# Shaping a minibinder for a DUF2288 protein

Target, a DUF2288 domain-containing protein from Pseudomonadota: MDSSQHIEIPTYDKLLGETARVSWAEIERMFAVGRVVEVAEPLDLIDVAQAFADDDKDRVRDWMQAGQVGHLADHNAARWAADNSLELWAVVVSPWVLVQERSKR

Starting minibinder, 84 residues: SRREALREIIEYARELAPKVNEFERQRLRRIIRYAQNALKDPGKAKENIRKAIFFIQKLKRFAEPTFRAYLEELERMAQEALAA

A model of the two together, with the target as the first chain:
Amino acid sequence: MDSSQHIEIPTYDKLLGETARVSWAEIERMFAVGRVVEVAEPLDLIDVAQAFADDDKDRVRDWMQAGQVGHLADHNAARWAADNSLELWAVVVSPWVLVQERSKR
Amino acid sequence: SRREALREIIEYARELAPKVNEFERQRLRRIIRYAQNALKDPGKAKENIRKAIFFIQKLKRFAEPTFRAYLEELERMAQEALAA
Repeated sequence: MDSSQHIEIPTYDKLLGETARVSWAEIERMFAVGRVVEVAEPLDLIDVAQAFADDDKDRVRDWMQAGQVGHLADHNAARWAADNSLELWAVVVSPWVLVQERSKR
Repeated sequence: SRREALREIIEYARELAPKVNEFERQRLRRIIRYAQNALKDPGKAKENIRKAIFFIQKLKRFAEPTFRAYLEELERMAQEALAA
């Protein structure tokens, strides 16, 4: 039974629960249309996703100017496409797919 | 009792923290918060336990096998707390 209709949890928790490990094949089409956003360590992927969901343009701009958030660069896309063992975590904030490569531990 | 079940959830989640990576630890901290809120406000205890169960069920969809097993145990404990 889907109980989400009667239960409100913080947006952070909703986004955290919607975050999944992905393969390149799952995001390739979105990269081709320019909708993949890469999120660098050490940023919390969910904090960034929440800022996107809240339309917090100032925070997003600051991260982009610092080089911590941006459209997925071609060289990283090539690296992700070539190595299926990489740990990629993604969350969708329409129309964007926010993706972070995580160090294996 | 419900209080005892809630304390067991918190204790188990804290015991798991050194065994998991930082993303998984982040998820455990959120579960602990729901259990703590249930303890702090008995009048909303069931509401907070239902939030924890809902959150755990969302997390299970994408969890790796080892972490999923931990989440299944936490879910069972939360269901016991709800039924208490």

The target site spans a loop bearing Ile7 and Ile9, a helix bearing Asp13, Leu16, Gly17 and Glu18, the following loop from Thr19 to Arg21, and nearby Trp89 and Arg102. The binder faces it with helices 2 and 3.

All structures and outcomes here are computed, not measured, with each effect reflecting how a predicted interface is rated. Each design is compared with the template, the best binder so far. Mutations are always in the binder.

## Along the target's helix and flanking loops

Problem: Arg50, on helix 3, only grazes target Ile7. What comes of mutating Arg50 to Ile?

Solution: A predicted loss. The binder can no longer be placed reliably, which so faint an original contact does not explain.

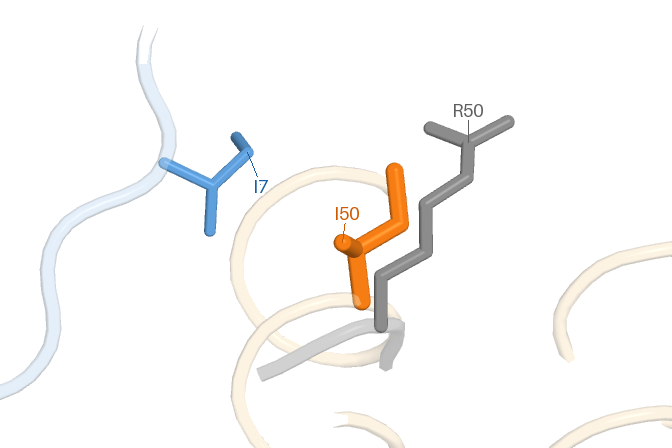
Arg50 to Ile beside target Ile7, with the old side chain gray, the new one orange and the target blue. In every panel, a dashed line is a polar contact in that particular model; the description keeps to bonds found in a majority of the models.

Problem: Phe55, on helix 3, rests against target Asp13 and Leu16. How does Phe55 to Tyr fare?

Solution: The predicted loss is large, and the binding arrangement becomes uncertain. In this template, the added hydroxyl may be hard to accommodate against the target helix.

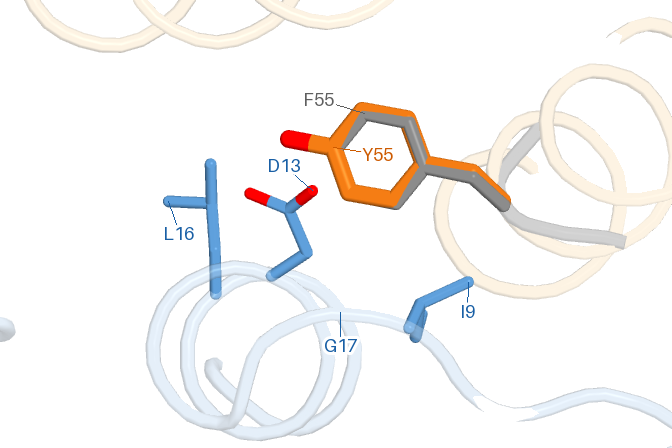
Phe55 to Tyr, overlaid on the template's pose, near target Ile9, Asp13, Leu16 and Gly17.

Problem: Arg27, on helix 2, leans on target Leu16. What does Arg27 to Lys do?

Solution: It brings a large predicted gain, and this design becomes the template. Lys27 keeps that contact and hydrogen-bonds to target Thr19, including its backbone. Binder Leu59 now meets target Gly17, while binder Gln26 loses a hydrogen bond to target Asp44. Lysine's compact amine probably fits this polar spot better than arginine's broad tip.

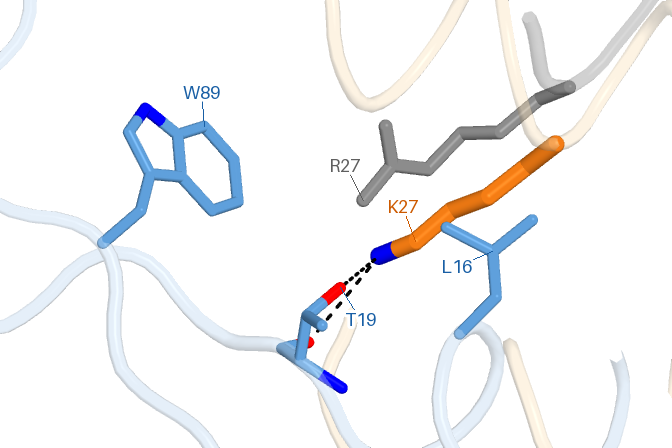
Arg27 to Lys, with target Leu16, Thr19 and Trp89.

Problem: Lys27 touches target Leu16 and hydrogen-bonds to Thr19. What follows from Lys27 to Met?

Solution: A large loss is predicted, with no dependable placement of the binder. Methionine has similar reach but no amine, suggesting that lysine's charge or hydrogen bonds matter here.

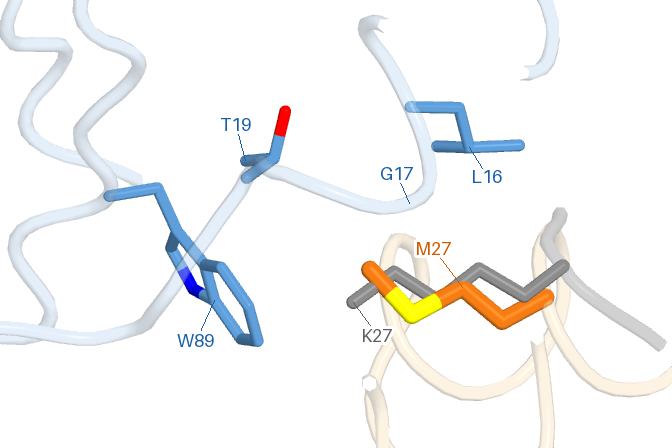
Lys27 to Met, with target Leu16, Gly17, Thr19 and Trp89.

Problem: Phe55 now lies against target Ile9, Asp13 and Leu16. What about Phe55 to Glu?

Solution: This design suffers a large predicted loss, and its contacts are uncertain. Glutamate likely sacrifices the ring's packing while bringing negative charge near target Asp13.

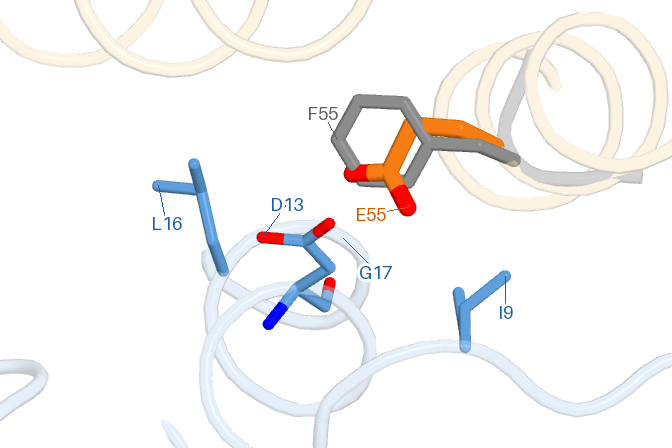
Phe55 to Glu, overlaid on the template's pose, near target Ile9, Asp13, Leu16 and Gly17.

Problem: Leu59, on helix 3, sits against target Gly17. How does Leu59 to Ser compare?

Solution: A predicted gain makes it the template. Ser59 hardly reaches the glycine, but binder Lys27 now contacts that residue and hydrogen-bonds to its backbone, and binder Arg30 settles against target Asp13. The smaller side chain may let its neighbors approach more closely.

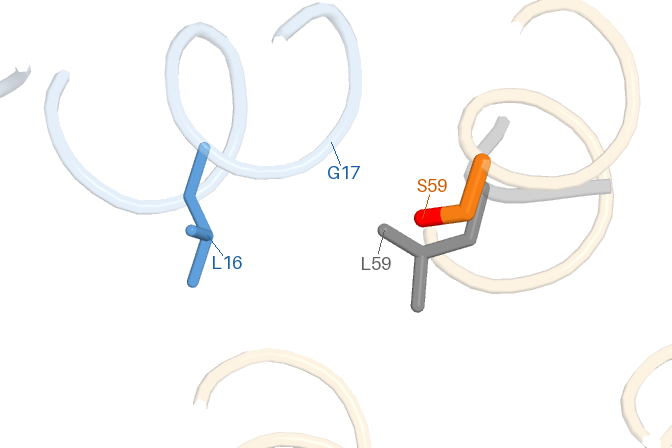
Leu59 to Ser, with target Leu16 and Gly17.

Problem: Phe62, on helix 3, covers target Glu18 and Ala20. What is the effect of Phe62 to Val?

Solution: The prediction is about level, so the template stays. Valine retains only the contact with target Ala20, suggesting that the ring is dispensable.

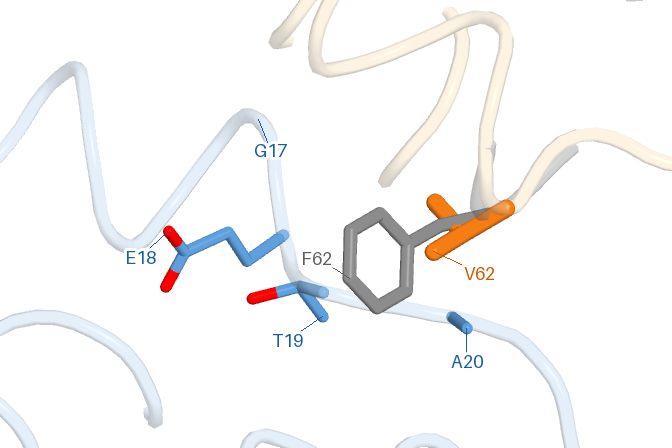
Phe62 to Val, with target Gly17 through Ala20.

Problem: With binder Lys27 and Ser59 in place, Phe55 touches target Asp13, Leu16 and Gly17. What does Phe55 to Tyr do here?

Solution: It gives a predicted loss. Tyrosine trades target Leu16 for Ile9, and binder Lys27 loses its hydrogen bond to the backbone of target Gly17. The hydroxyl may unsettle this template's fit.

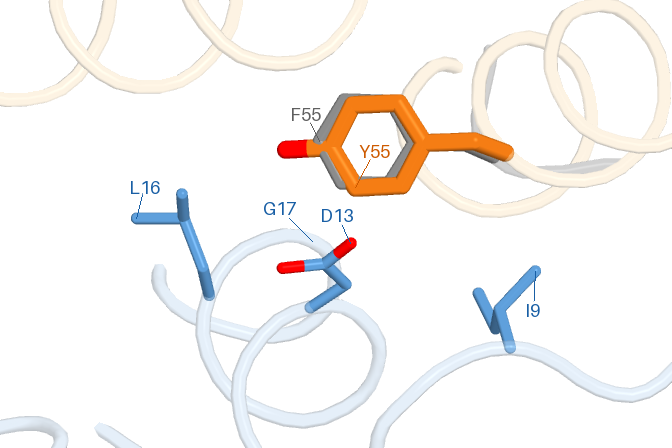
Phe55 to Tyr, with target Ile9, Asp13, Leu16 and Gly17.

## The face of binder helix 2

Problem: Arg30 lies against target Asp13 and forms a salt bridge with it. What happens with Arg30 to Val?

Solution: The result is a predicted gain and a new template. Valine still touches the aspartate, and binder Arg33 takes over the salt bridge, although binder Lys27 loses its hydrogen bond to target Gly17. A compact side chain may pack more neatly here while a neighbor supplies the charge.

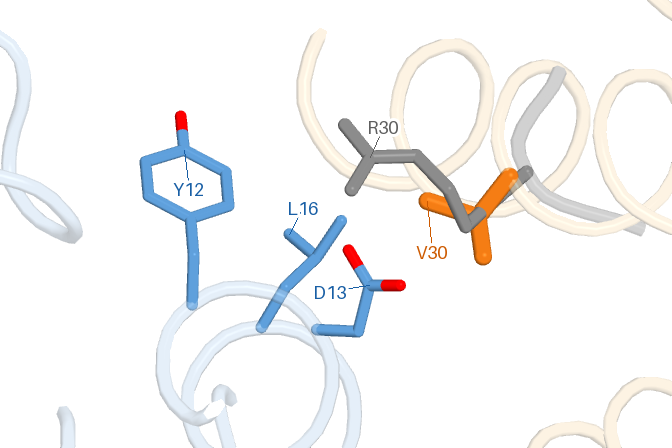
Arg30 to Val, with target Tyr12, Asp13 and Leu16.

Problem: Gln26 contacts target Leu16. How does Gln26 to His fare?

Solution: Neither gain nor loss is predicted, and Gln26 stays. Histidine also reaches target Tyr12, and binder Lys27 regains its bond to target Gly17, but these additions bring no evident benefit.

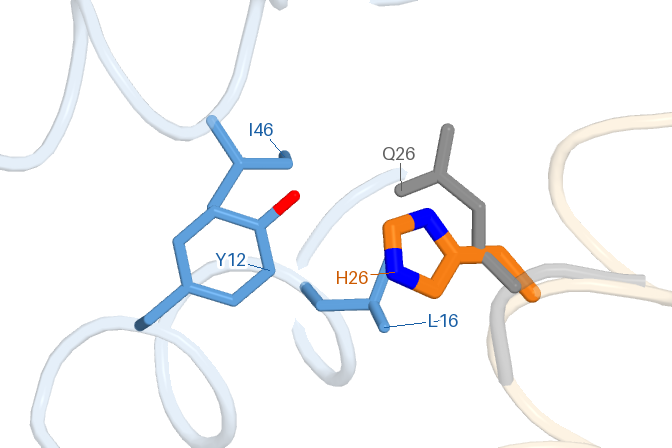
Gln26 to His, with target Tyr12, Leu16 and Ile46.

Problem: Phe23 nestles among target Thr19, Leu45, Trp89 and Arg102. What comes of Phe23 to Leu?

Solution: A gain is predicted, and the mutation joins the template. Leucine touches target Thr19, Ala20 and Trp89. Binder Glu22 and Gln26 now reach that tryptophan, while binder Asn21 shifts from it to target Arg21. Binder Phe55 and Phe62 release target Leu16 and Ala20, respectively. The shorter, branched side chain probably seats helix 2 better against the tryptophan.

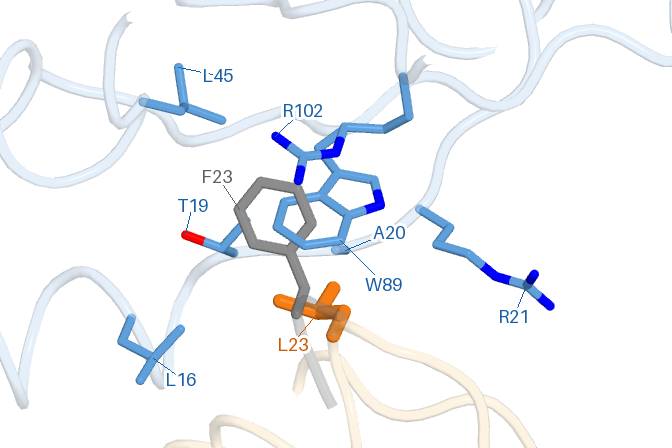
Phe23 to Leu, amid target residues including Thr19, Ala20, Leu45, Trp89 and Arg102.

## Across both binder helices

Problem: Phe55 now meets target Ile9, Asp13 and Gly17. What does Phe55 to Tyr do in this template?

Solution: Predicted binding is about unchanged, and Phe55 stays. Tyrosine keeps the same partners, while binder Ser59 gains contact with target Gly17 and binder Lys58 loses packing against target Glu18. The hydroxyl's cost apparently depends on the surrounding residues.

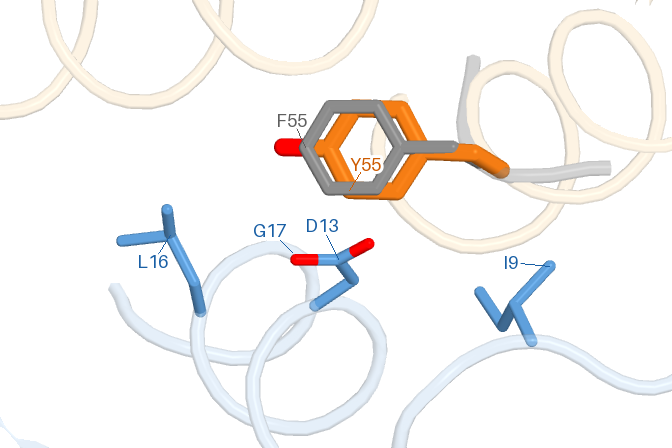
Phe55 to Tyr, beside target Ile9, Asp13, Leu16 and Gly17.

Problem: Phe54, on helix 3, rests on target Ile7 and Ile9. What follows from Phe54 to Val?

Solution: The designs roughly tie in prediction, so the template stands. Valine reaches both isoleucines, suggesting that a smaller nonpolar group suffices. Binder Tyr34 loses contact with target Ile9, and binder Lys58 loses its packing and salt bridge with target Glu18.

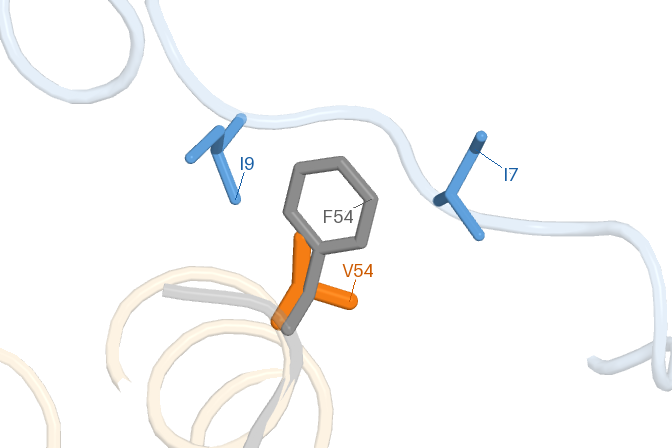
Phe54 to Val, with target Ile7 and Ile9.

Problem: Leu23 touches target Thr19, Ala20 and Trp89. How does Leu23 to Met compare?

Solution: It incurs a predicted loss. Methionine trades target Ala20 for Arg102. Binder Asn21, Glu22 and Gln26 lose the contacts that arrived with leucine, though binder Phe55, Phe62 and Glu64 gain others. Like phenylalanine, methionine may extend too far for helix 2 to sit snugly.

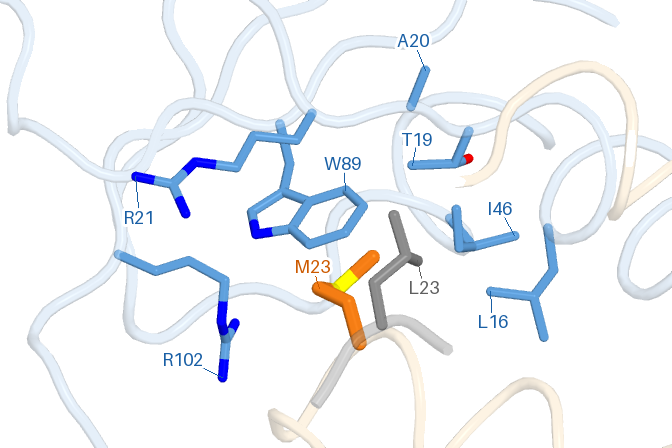
Leu23 to Met, amid target residues including Thr19, Ala20, Arg21, Trp89 and Arg102.

Problem: Arg33, on helix 2, forms a salt bridge with target Asp13. What is the effect of Arg33 to Leu?

Solution: Little change is predicted, and Arg33 stays. Leucine makes no lasting target contact, so the bridge seems to add little and probably does not explain the earlier gain with Val30.

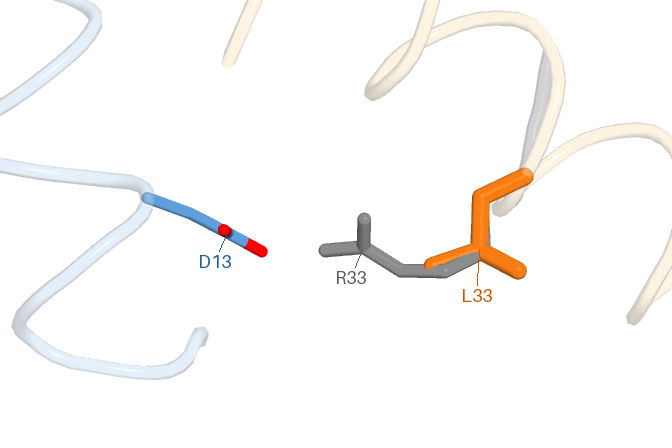
Arg33 to Leu, with target Asp13.

Problem: Tyr34, on helix 2, touches target Ile9 and hydrogen-bonds to Asp13. What about Tyr34 to Ile?

Solution: The prediction holds roughly steady, and the template is kept. Isoleucine has no consistent partner on the target, suggesting that tyrosine's contacts are optional.

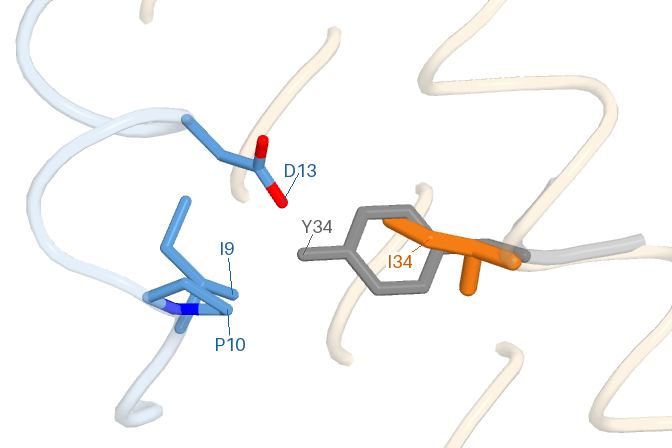
Tyr34 to Ile, with target Ile9, Pro10 and Asp13.

Problem: Phe62 now leans on target Glu18. What happens with Phe62 to Tyr?

Solution: No clear gain or loss is predicted, so Phe62 remains. Tyrosine keeps the same contact, and there appears to be room for its hydroxyl.

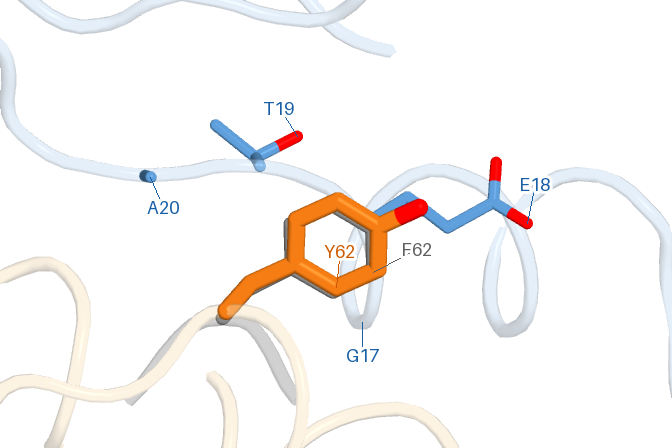
Phe62 to Tyr, with target Gly17 through Ala20.

## The whole interface

The best design carries Phe23 to Leu, Arg27 to Lys, Arg30 to Val and Leu59 to Ser, for a large predicted gain over the start.

Its sequence: SRREALREIIEYARELAPKVNELERQKLRVIIRYAQNALKDPGKAKENIRKAIFFIQKSKRFAEPTFRAYLEELERMAQEALAA

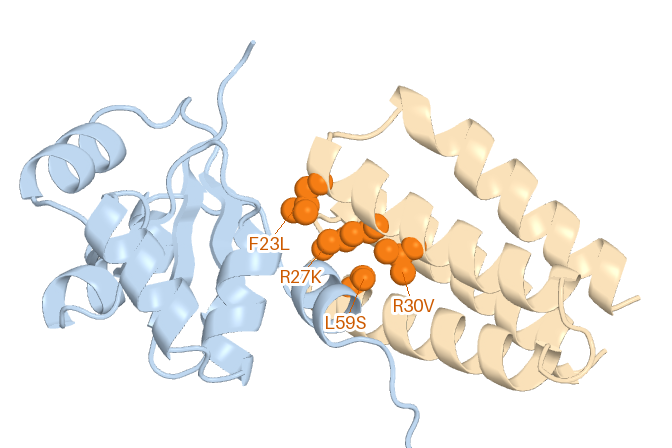
The final complex, with the target pale blue, the binder pale orange and side chains that differ from the start as orange spheres.

The predictions favor lysine at binder position 27, hydrogen-bonding to the target backbone around Gly17 and Thr19, and an aromatic ring at 55 over target Ile9, Asp13 and Gly17, most dependably phenylalanine. Around these they favor compact side chains: leucine at 23 against target Trp89, valine at 30 against target Asp13, and serine at 59 opposite target Gly17.

Binder positions 26, 33, 34, 54 and 62 tolerate the single mutations tried. The predictions argue against glutamate at 55, methionine or arginine at 27, phenylalanine or methionine at 23, and isoleucine at 50.